# Designing a helical minibinder against an acylphosphatase

The target is an acylphosphatase from the Saprolegniaceae, and the sequence used here may be a single domain of the protein.

Target sequence: MVLLPSGAAVSVIRSHRLLYPETMVVVHAKATGNVQQVMFRQTIIRAMTKRGITGGATNLKTPARDTVEMTLDGDAATIQTFLDALRTTQPLNSWGARVDALVVLPTGRAVQEHQVTTTNVDERNWNPNVEFYI

The binder is a helical miniprotein of 92 residues.

Starting sequence: SEKRKQKIFKKLLKKLLKKIKKRLKKKYGGKLAEEIFDRVEDEIEDLANYFIRVLSPPGEYDKAEPYFGEDFIKRALKIFEKEYKKFKKKNQ

In silico complex, binder last:
């Protein structure tokens, strides 16, 4: 017998967060907007580190130079809140970084395959005068 | 305006990247230079952002171009050469 999908699923997800404070997942996504050449990757990777998310971000090449691919590894609820913050914080930094659309992808590259990662971001701290709003 | 500043920035960045890419192709050959450049293009773009946005007074981006030519190229080559050494070690 199949359980009621929508109501039961919503209740289970909320109860799951209360009973299981960490549910570790890997999320792949792409952000489209003013996200290249404005310190966007460093902004979001620094923000991931502050939230305990392991991740990476990569500028896509032509014809998608308005798009950044990302991988996020961490607590599902924390990642969900973070992605919502990326959608709603405008701008993300003092250089005008802005997400116009964010799409979760079924697959993507591993964290260590990204250009900027939570492991290497301190080596990429080129621009001390940027202000971060996330 | 911010729209005008972004347009000037994009033109300067494109010019800088074209100059460094041309020099890399001349020094290392086109195929190898393209492969290594693809791995570090983002890092070189971040360096260019620093030179344009930090070293240029607000509203004077068009005056920055003469001053970041050789110093920018020198630092961009170091970034490229660091990745080139990694590439050589992996292929030994």
């Amino acid at each position: 017998m199949v359980l009621l999908p929508s109501g039961a699923a919503v209740s289970v997800i909320r109860s799951h967060r209360l009973l299981y404070p960490e549910t570790m997942v890997v999320v792949h996504a792409k952000a489209t907007g003013n996200v290249q050449q404005v310190m966007f990757r460093q902004t979001i990777i620094r923000a991931m580190t502050k939230r305990g998310i392991t991740g990476g971000a990569t500028n896509l090449k032509t014809p998608a130079r308005d798009t950044v691919e990302m991988t996020l590894d961490g607590d599902a609820a924390t990642i969900q809140t973070f992605l919502d913050a990326l959608r709603t914080t405008q701008p993300l930094n003092s250089w005008g970084a802005r997400v116009d659309a964010l799409v979760v992808l079924p697959t993507g590259r591993a964290v260590q395959e990204h250009q900027v990662t939570t492991t290497n971001v301190d080596e990429r701290n080129w621009n001390p005068n940027v202000e971060f709003y996330i | 305006s911010e729209k005008r500043k972004q347009k000037i920035f994009k033109k300067l960045l494109k010019k800088l990247l074209k100059k460094i890419k041309k020099r890399l192709k001349k020094k290392y050959g086109g195929k190898l230079a393209e492969e290594i450049f693809d791995r570090v293009e983002d890092e070189i773009e971040d360096l260019a952002n620093y030179f344009i946005r930090v070293l240029s007074p607000p509203g004077e981006y068009d005056k920055a171009e003469p001053y970041f030519g050789e110093d920018f190229i020198k630092r961009a080559l170091k970034i490229f050469e660091k990745e080139y050494k990694k590439f050589k070690k992996k292929n030994q």

The site on the target includes helical Arg41 and Gln42, the strand residues Asn34, Asn59 and Gln115, and loops carrying Gln37, Lys61, Arg65, Trp95 and Arg124. All structures here are computed, and each verdict rests on a prediction about the interface, with no affinity measured.

Mutations are always in the binder. Each variant is made from the best design so far, called the reference, and compared with it.

## Around the target's Gln37

We begin with Lys10→Arg/Asn49→Ala/Tyr50→Ser. Lys10, in helix 1, grazes the target's Gln37. In helix 2, Asn49 rests on the target's Trp95, and Tyr50 on its Asn127 and Pro128. Within the binder, this change is predicted to increase affinity for the target, and the variant becomes the reference.

Arg10 and Ala49 make only light contacts, while Ser50 lies against the target's Trp126. The binder's Asp38 gains a salt bridge to target Lys61, and its Asp46 a hydrogen bond to target Gln42. Smaller side chains may let helix 2 settle more closely, though no single mutation can take the credit.

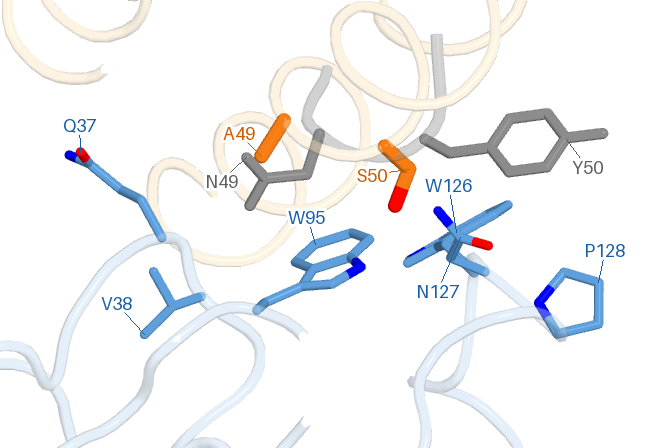
Tyr50→Ser and Asn49→Ala near the target's Gln37, Trp95 and Trp126, with old side chains in gray, new ones in orange and target residues in blue. Here and below, any dashes link polar atoms that lie close in one sampled model; some don't hold up in repeat predictions, and the text doesn't count them.

In Phe9→Tyr/Arg10→Met/Glu41→Val, the first two positions only brush the target around Gln37, whereas Glu41 in helix 2 forms salt bridges with the target's Lys61 and Arg65. The short version: likely much worse binding, according to the model.

No reliable pose emerges. Valine cannot pair with positive charges and favors helices less than glutamate, so position 41 is a plausible cause, although the helix 1 mutations may contribute.

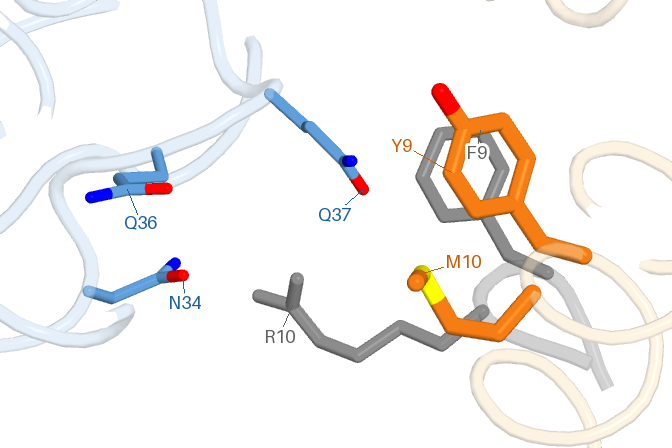
Arg10→Met and Phe9→Tyr, with the target's Asn34, Gln36 and Gln37.

Next comes Leu13→Ile/Phe51→Leu/Phe87→Trp/Lys90→Glu. Leu13 of helix 1 lies against the target's Gln37, and the others, in helices 2 and 3, have no lasting contact with the target. Here the binder ends up binding better in the prediction, and all four mutations are carried forward.

Ile13 keeps the Gln37 contact and the binder's Ala49 now packs there too, while its Asp38 loses the salt bridge to target Lys61. Snugger packing around Gln37 or a change within the binder's own fold could account for the gain.

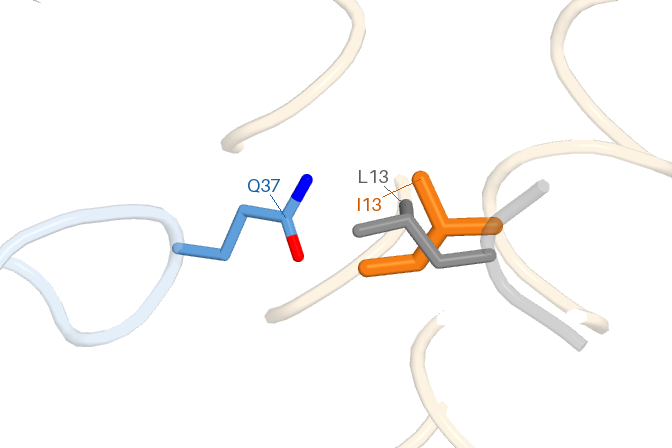
Leu13→Ile beside the target's Gln37.

Ala49→Glu replaces that small side chain against the target's Gln37 with a longer, charged one. The change is predicted to decrease affinity sharply.

Glu49 still touches Gln37, as the binder's Phe9 now does, but its Glu41 loses the salt bridge to target Arg65 and its Asp42 stops packing on target Arg41. Extra bulk, or repulsion from the acids nearby on helix 2, probably disturbs how the helix sits. A basic site need not welcome an acid at every position.

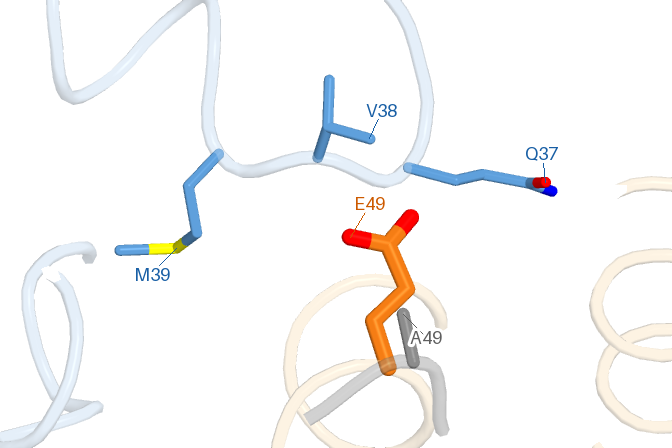
Ala49→Glu, with the target's Gln37, Val38 and Met39.

## The acidic face of helix 2 and its flanks

Consider Glu41→Lys/Glu45→Leu/Ile79→Phe. Glu41 pairs with the target's Lys61 and Arg65, Glu45 also pairs with Arg65, and Ile79 in helix 3 makes no consistent contact. In short, expect much worse binding.

The model cannot place this variant with confidence. A likely reason is that target Arg65 loses its acidic partners and faces a lysine, so attraction gives way to repulsion.

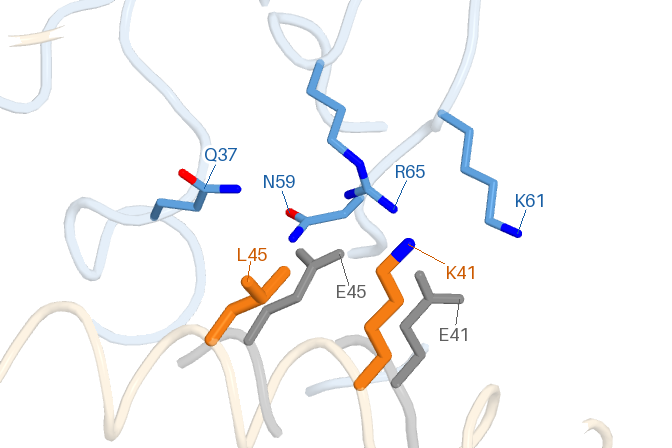
Glu45→Leu and Glu41→Lys, with the target's Gln37, Asn59, Lys61 and Arg65.

In Gln6→His/Phe9→Asn/Arg53→Ser, Gln6 and Phe9 lightly touch the target's Asn34 and Gln37, respectively. Arg53 of helix 2 hydrogen-bonds to the Gln37 backbone and leans on target Trp95. As for this variant, the binder ends up with about the same predicted binding, and the reference stays.

The pose shifts: His6 and Ser53 contact Trp95, Asn9 has no regular partner, and the binder's Arg10 hydrogen-bonds to target Asn34 and the Gln36 backbone. These new interactions may offset the lost Arg53 hydrogen bond.

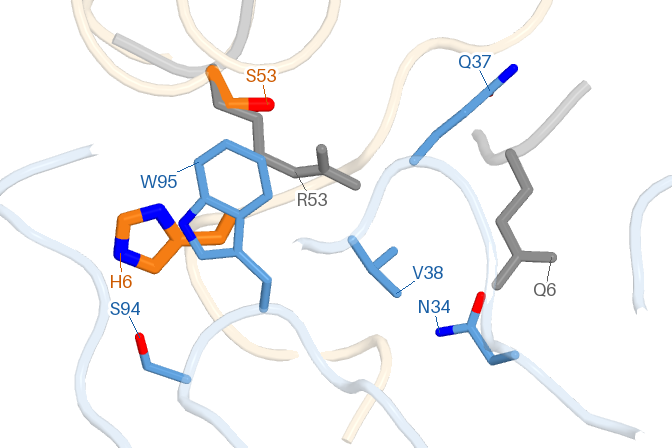
Arg53→Ser and Gln6→His, with the target's Asn34, Gln37 and Trp95.

Now take Ile13→Trp/Asp42→Val/Glu43→Trp. Ile13 contacts the target's Gln37, and Glu43 its Arg124. Asp42 packs against target Arg41 and Gln115 and forms salt bridges with Arg41 and Arg124. Within the binder, these changes greatly decrease the computed affinity.

No dependable pose is found. Removing charge opposite the arginines could be responsible, as could crowding by the tryptophans.

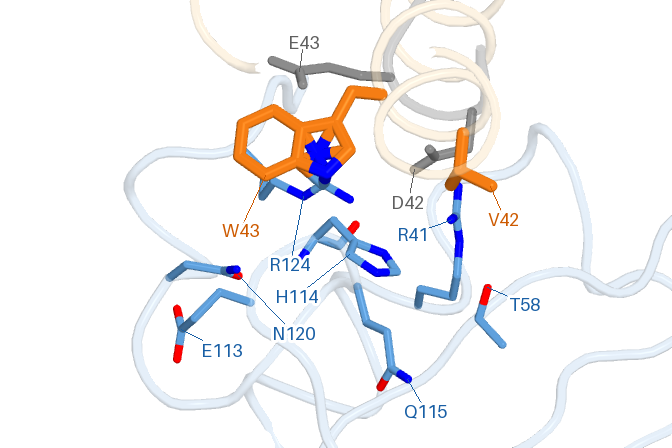
Asp42→Val and Glu43→Trp, with the target's Arg41, Gln115 and Arg124.

Glu41→Asp/Leu47→Ile/Arg53→Gly shortens the acid paired with target Lys61 and Arg65, alters a leucine that skims target Trp126, and removes the arginine reaching Gln37 and Trp95. The short version: likely worse binding in the model.

Asp41 keeps its salt bridges in a shifted pose, where Ile47 meets target Asn125 and the Gly53 backbone bonds to target Asn129. However, the binder's Ile13, Glu45 and Asp46 lose their contacts with target Gln37, Arg65 and Gln42, respectively. The shorter acid may pull the helix out of place, or glycine may loosen it.

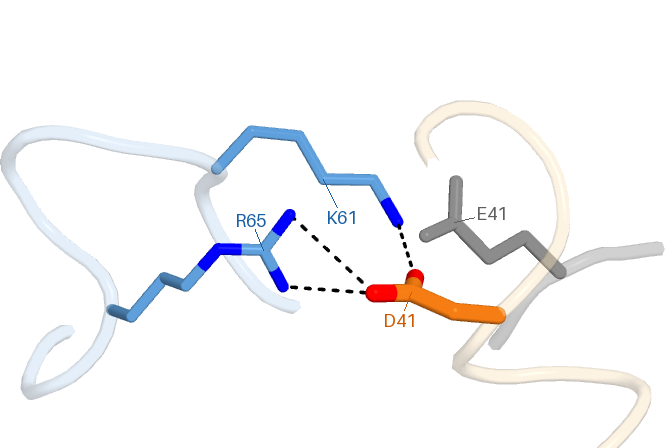
Glu41→Asp facing the target's Lys61 and Arg65.

In Arg10→Leu/Ile13→Met/Asp42→Gly/Ile79→Met, Arg10 grazes the target's Gln37 and Arg65, Ile13 rests on Gln37, Asp42 pairs with Arg41 and Arg124, and Ile79 has no steady partner. The binder ends up with far weaker predicted binding.

Its placement on the target is uncertain. Glycine at 42 removes a carboxylate and tends to destabilize a helix, making it a reasonable suspect among the four.

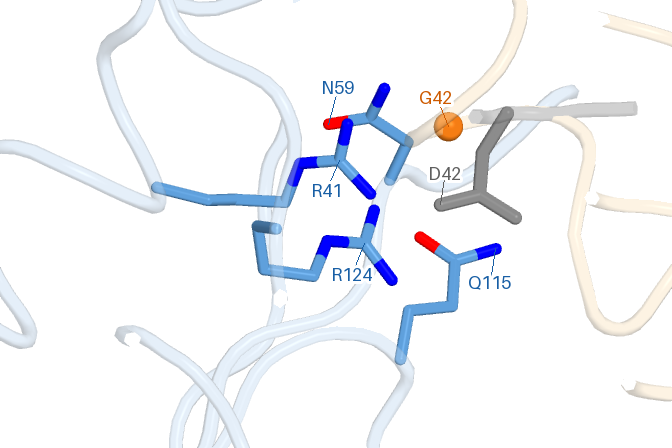
Asp42→Gly, with the target's Arg41, Asn59, Gln115 and Arg124.

## The periphery of the interface

Ser56→Thr adds a methyl group to a loop residue that has no lasting contact with the target. This change is predicted to increase affinity substantially, and Thr56 joins the reference.

Thr56 makes no steady contact either. Elsewhere, the binder's Gln6 gains a hydrogen bond to the backbone of target Trp95, and its Asp38 regains the salt bridge to target Lys61. The effect seems indirect: branched threonine may restrict the loop and help position the helices.

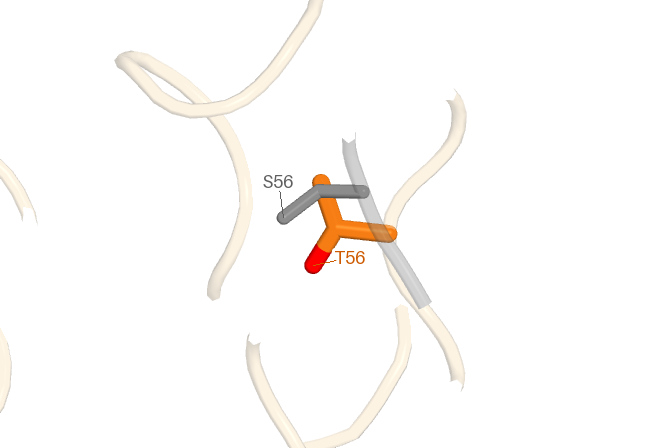
Ser56→Thr, with no target residue close enough to be drawn.

Arg4→Glu reverses a charge early in helix 1, at a position with no regular target partner. In brief, the prediction is worse binding.

Glu4 also stays clear of the target, so the contacts do not explain the loss. Making the binder more negative is evidently not enough by itself.

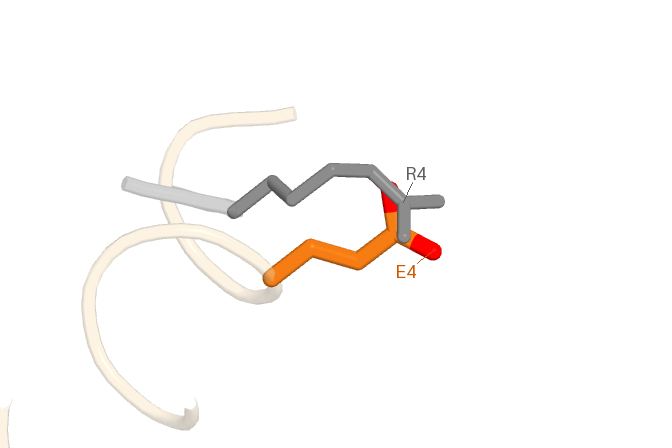
Arg4→Glu, with no target residue within drawing range.

Arg4→Glu/Ile36→Val/Phe68→Ala combines that reversal with smaller side chains in helices 2 and 3. None of the original residues consistently touches the target. As for this combination, the binder ends up binding worse in the model.

The replacements make no steady contacts. Since Arg4→Glu is unfavorable alone, we cannot tell whether the smaller side chains carry a cost of their own.

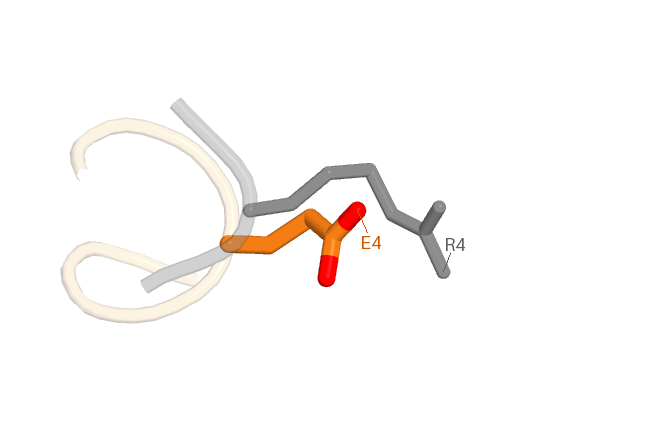
The Arg4→Glu position in the combined variant, with no target residue near enough to show.

## Opposite the target's Arg41 and Arg124

In Gln6→Asn/Asp42→Glu/Asp46→Asn, Gln6 starts out bonded to the backbone of target Trp95. Both aspartates form salt bridges with the target's Arg41 and Arg124, and Asp46 also hydrogen-bonds to its Gln42. Within the binder, these changes decrease the predicted affinity steeply.

The model finds no convincing pose. Position 46 loses its charge, position 42 keeps its charge on a longer arm, and position 6 loses reach. Any of these could matter.

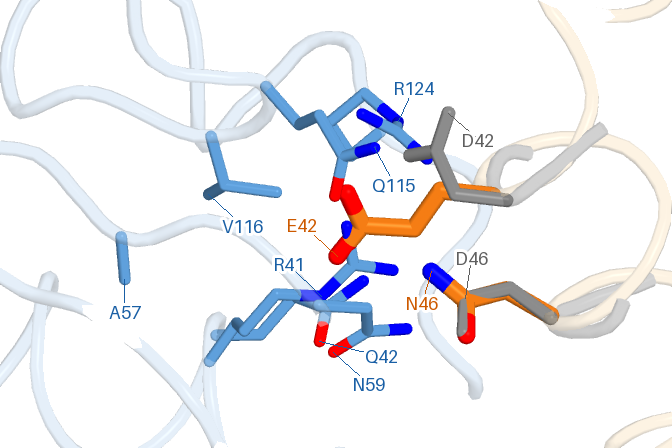
Asp46→Asn and Asp42→Glu laid onto the reference pose, with the target's Arg41, Gln42, Gln115 and Arg124.

Glu41→Tyr/Asp42→Met/Glu45→Asn/Asp46→Glu alters the glutamates that pair with target Arg65 and the aspartates that pair with target Arg41 and Arg124. The short version: far worse binding is expected.

There is no trustworthy pose to inspect. Only position 46 of the four remains acidic, which probably leaves too little charge to complement the target.

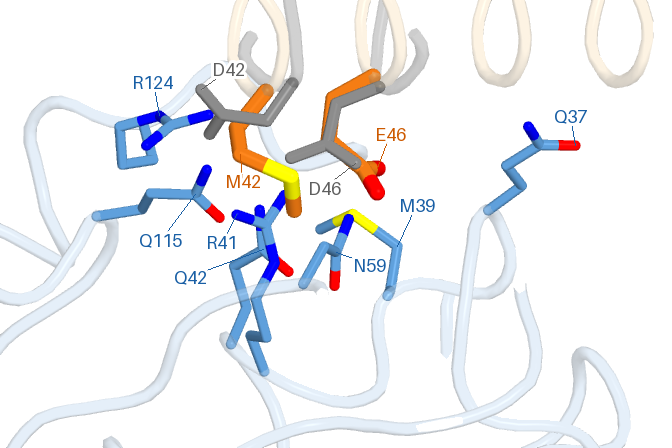
Asp42→Met and Asp46→Glu laid onto the reference pose, with the target's Arg41, Gln42 and Arg124.

Asp46→Asn alone keeps the size but removes the charge of the residue that engages target Arg41, Gln42 and Arg124. The binder ends up binding much worse in the prediction.

Asn46 trades those partners for the backbone of target Asn125. The binder's Glu45 gains contact with target Gln37, but its Gln6 loses the Trp95 hydrogen bond, its Asp38 the Lys61 salt bridge, and its Asp42 the packing on Arg41. Because the mutation is isolated, it is good evidence that the carboxylate helps hold the wider interface in place.

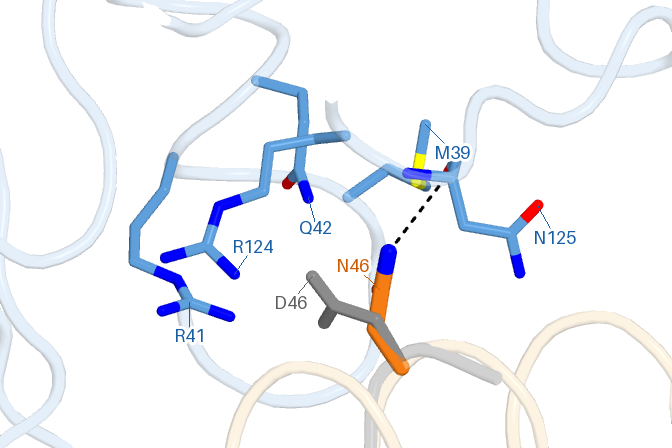
Asp46→Asn, with the target's Arg41, Gln42, Arg124 and Asn125.

In Arg10→Lys/Ile13→Gln/Arg53→Met, all three original residues touch the target's Gln37, Arg10 only faintly, and Arg53 also lies on its Trp95. The change is predicted to decrease affinity greatly.

The pose moves. Lys10 brushes target Gln37 and Val38, Gln13 hydrogen-bonds to Gln37, and Met53 spreads over target Trp95, Trp126 and Asn127. Helix 1 also gains contacts with Trp95, but the binder's Asp42, Glu43 and Asp46 lose interactions with target Arg41, Arg124 and Gln42, respectively. The new contacts apparently fail to repay that disruption.

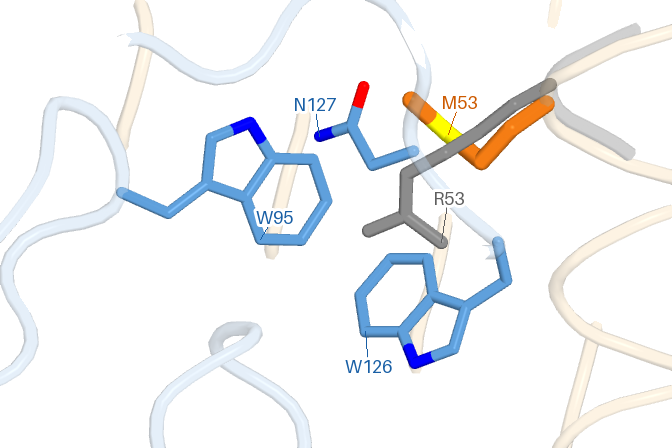
Arg53→Met, with the old binder laid onto the new pose beside the target's Trp95, Trp126 and Asn127.

Asp42→Thr/Glu43→Phe/Glu45→Met/Leu47→Val replaces acids that contact the target's Arg41, Arg124 and Arg65, plus a leucine that just reaches its Asn125. In short, the model points to much worse binding.

The variant has no well-defined pose. Lost charge pairing is the likely explanation, perhaps compounded by threonine and valine weakening the helix.

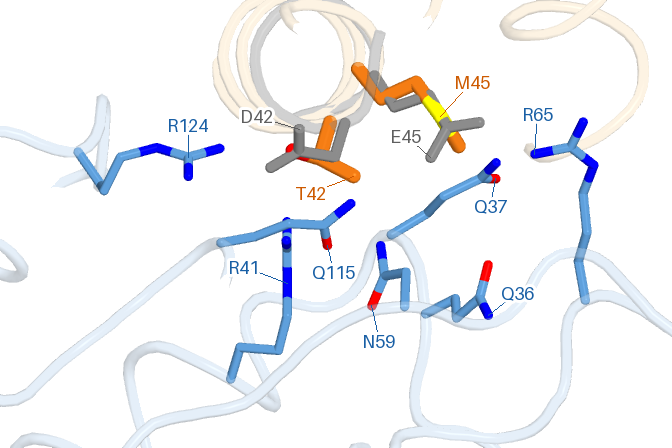
Asp42→Thr and Glu45→Met laid onto the reference pose, with the target's Arg41, Arg65 and Arg124.

## The interface as a whole

The best design is the reference established by Ser56→Thr, which also carries Lys10→Arg/Leu13→Ile/Asn49→Ala/Tyr50→Ser/Phe51→Leu/Phe87→Trp/Lys90→Glu. Its interface is modelled with confidence, and it is predicted to bind far better than the starting design.

Final sequence: SEKRKQKIFRKLIKKLLKKIKKRLKKKYGGKLAEEIFDRVEDEIEDLAASLIRVLTPPGEYDKAEPYFGEDFIKRALKIFEKEYKKWKKENQ

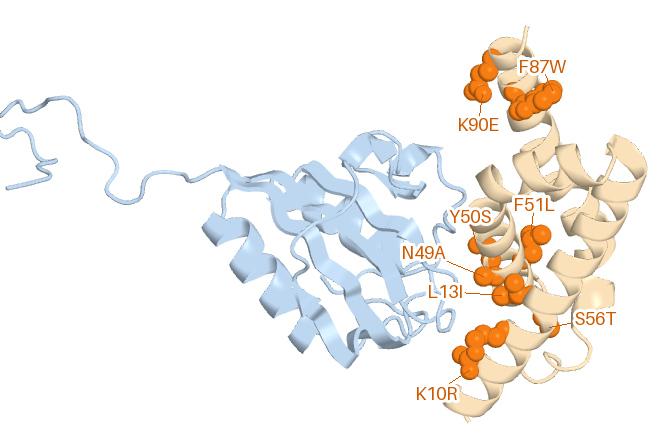
The whole final complex, with the target in pale blue, the binder in pale orange and side chains that differ from the start as orange spheres.

Above all, the predictions favor an acidic face on helix 2. The binder's Asp42 and Asp46 meet the target's Arg41 and Arg124, while its Asp38, Glu41 and Glu45 pair with target Lys61 and Arg65. The evidence is clearest for Asp46, since the other acids are changed only in combinations or not at all.

Around the target's Gln37 and Trp95, the predictions favor modest nonpolar side chains at binder positions 13 and 49, with Gln6 and Arg53 supplying hydrogen bonds to the target backbone, though these last two can be traded in one variant without predicted loss. Away from the interface, they favor threonine at 56 and keeping Arg4.

They argue against neutralizing or reversing the helix 2 acids, placing glutamate at 4 or 49, and gaining contacts near the target's Trp95 at the expense of those around its arginines.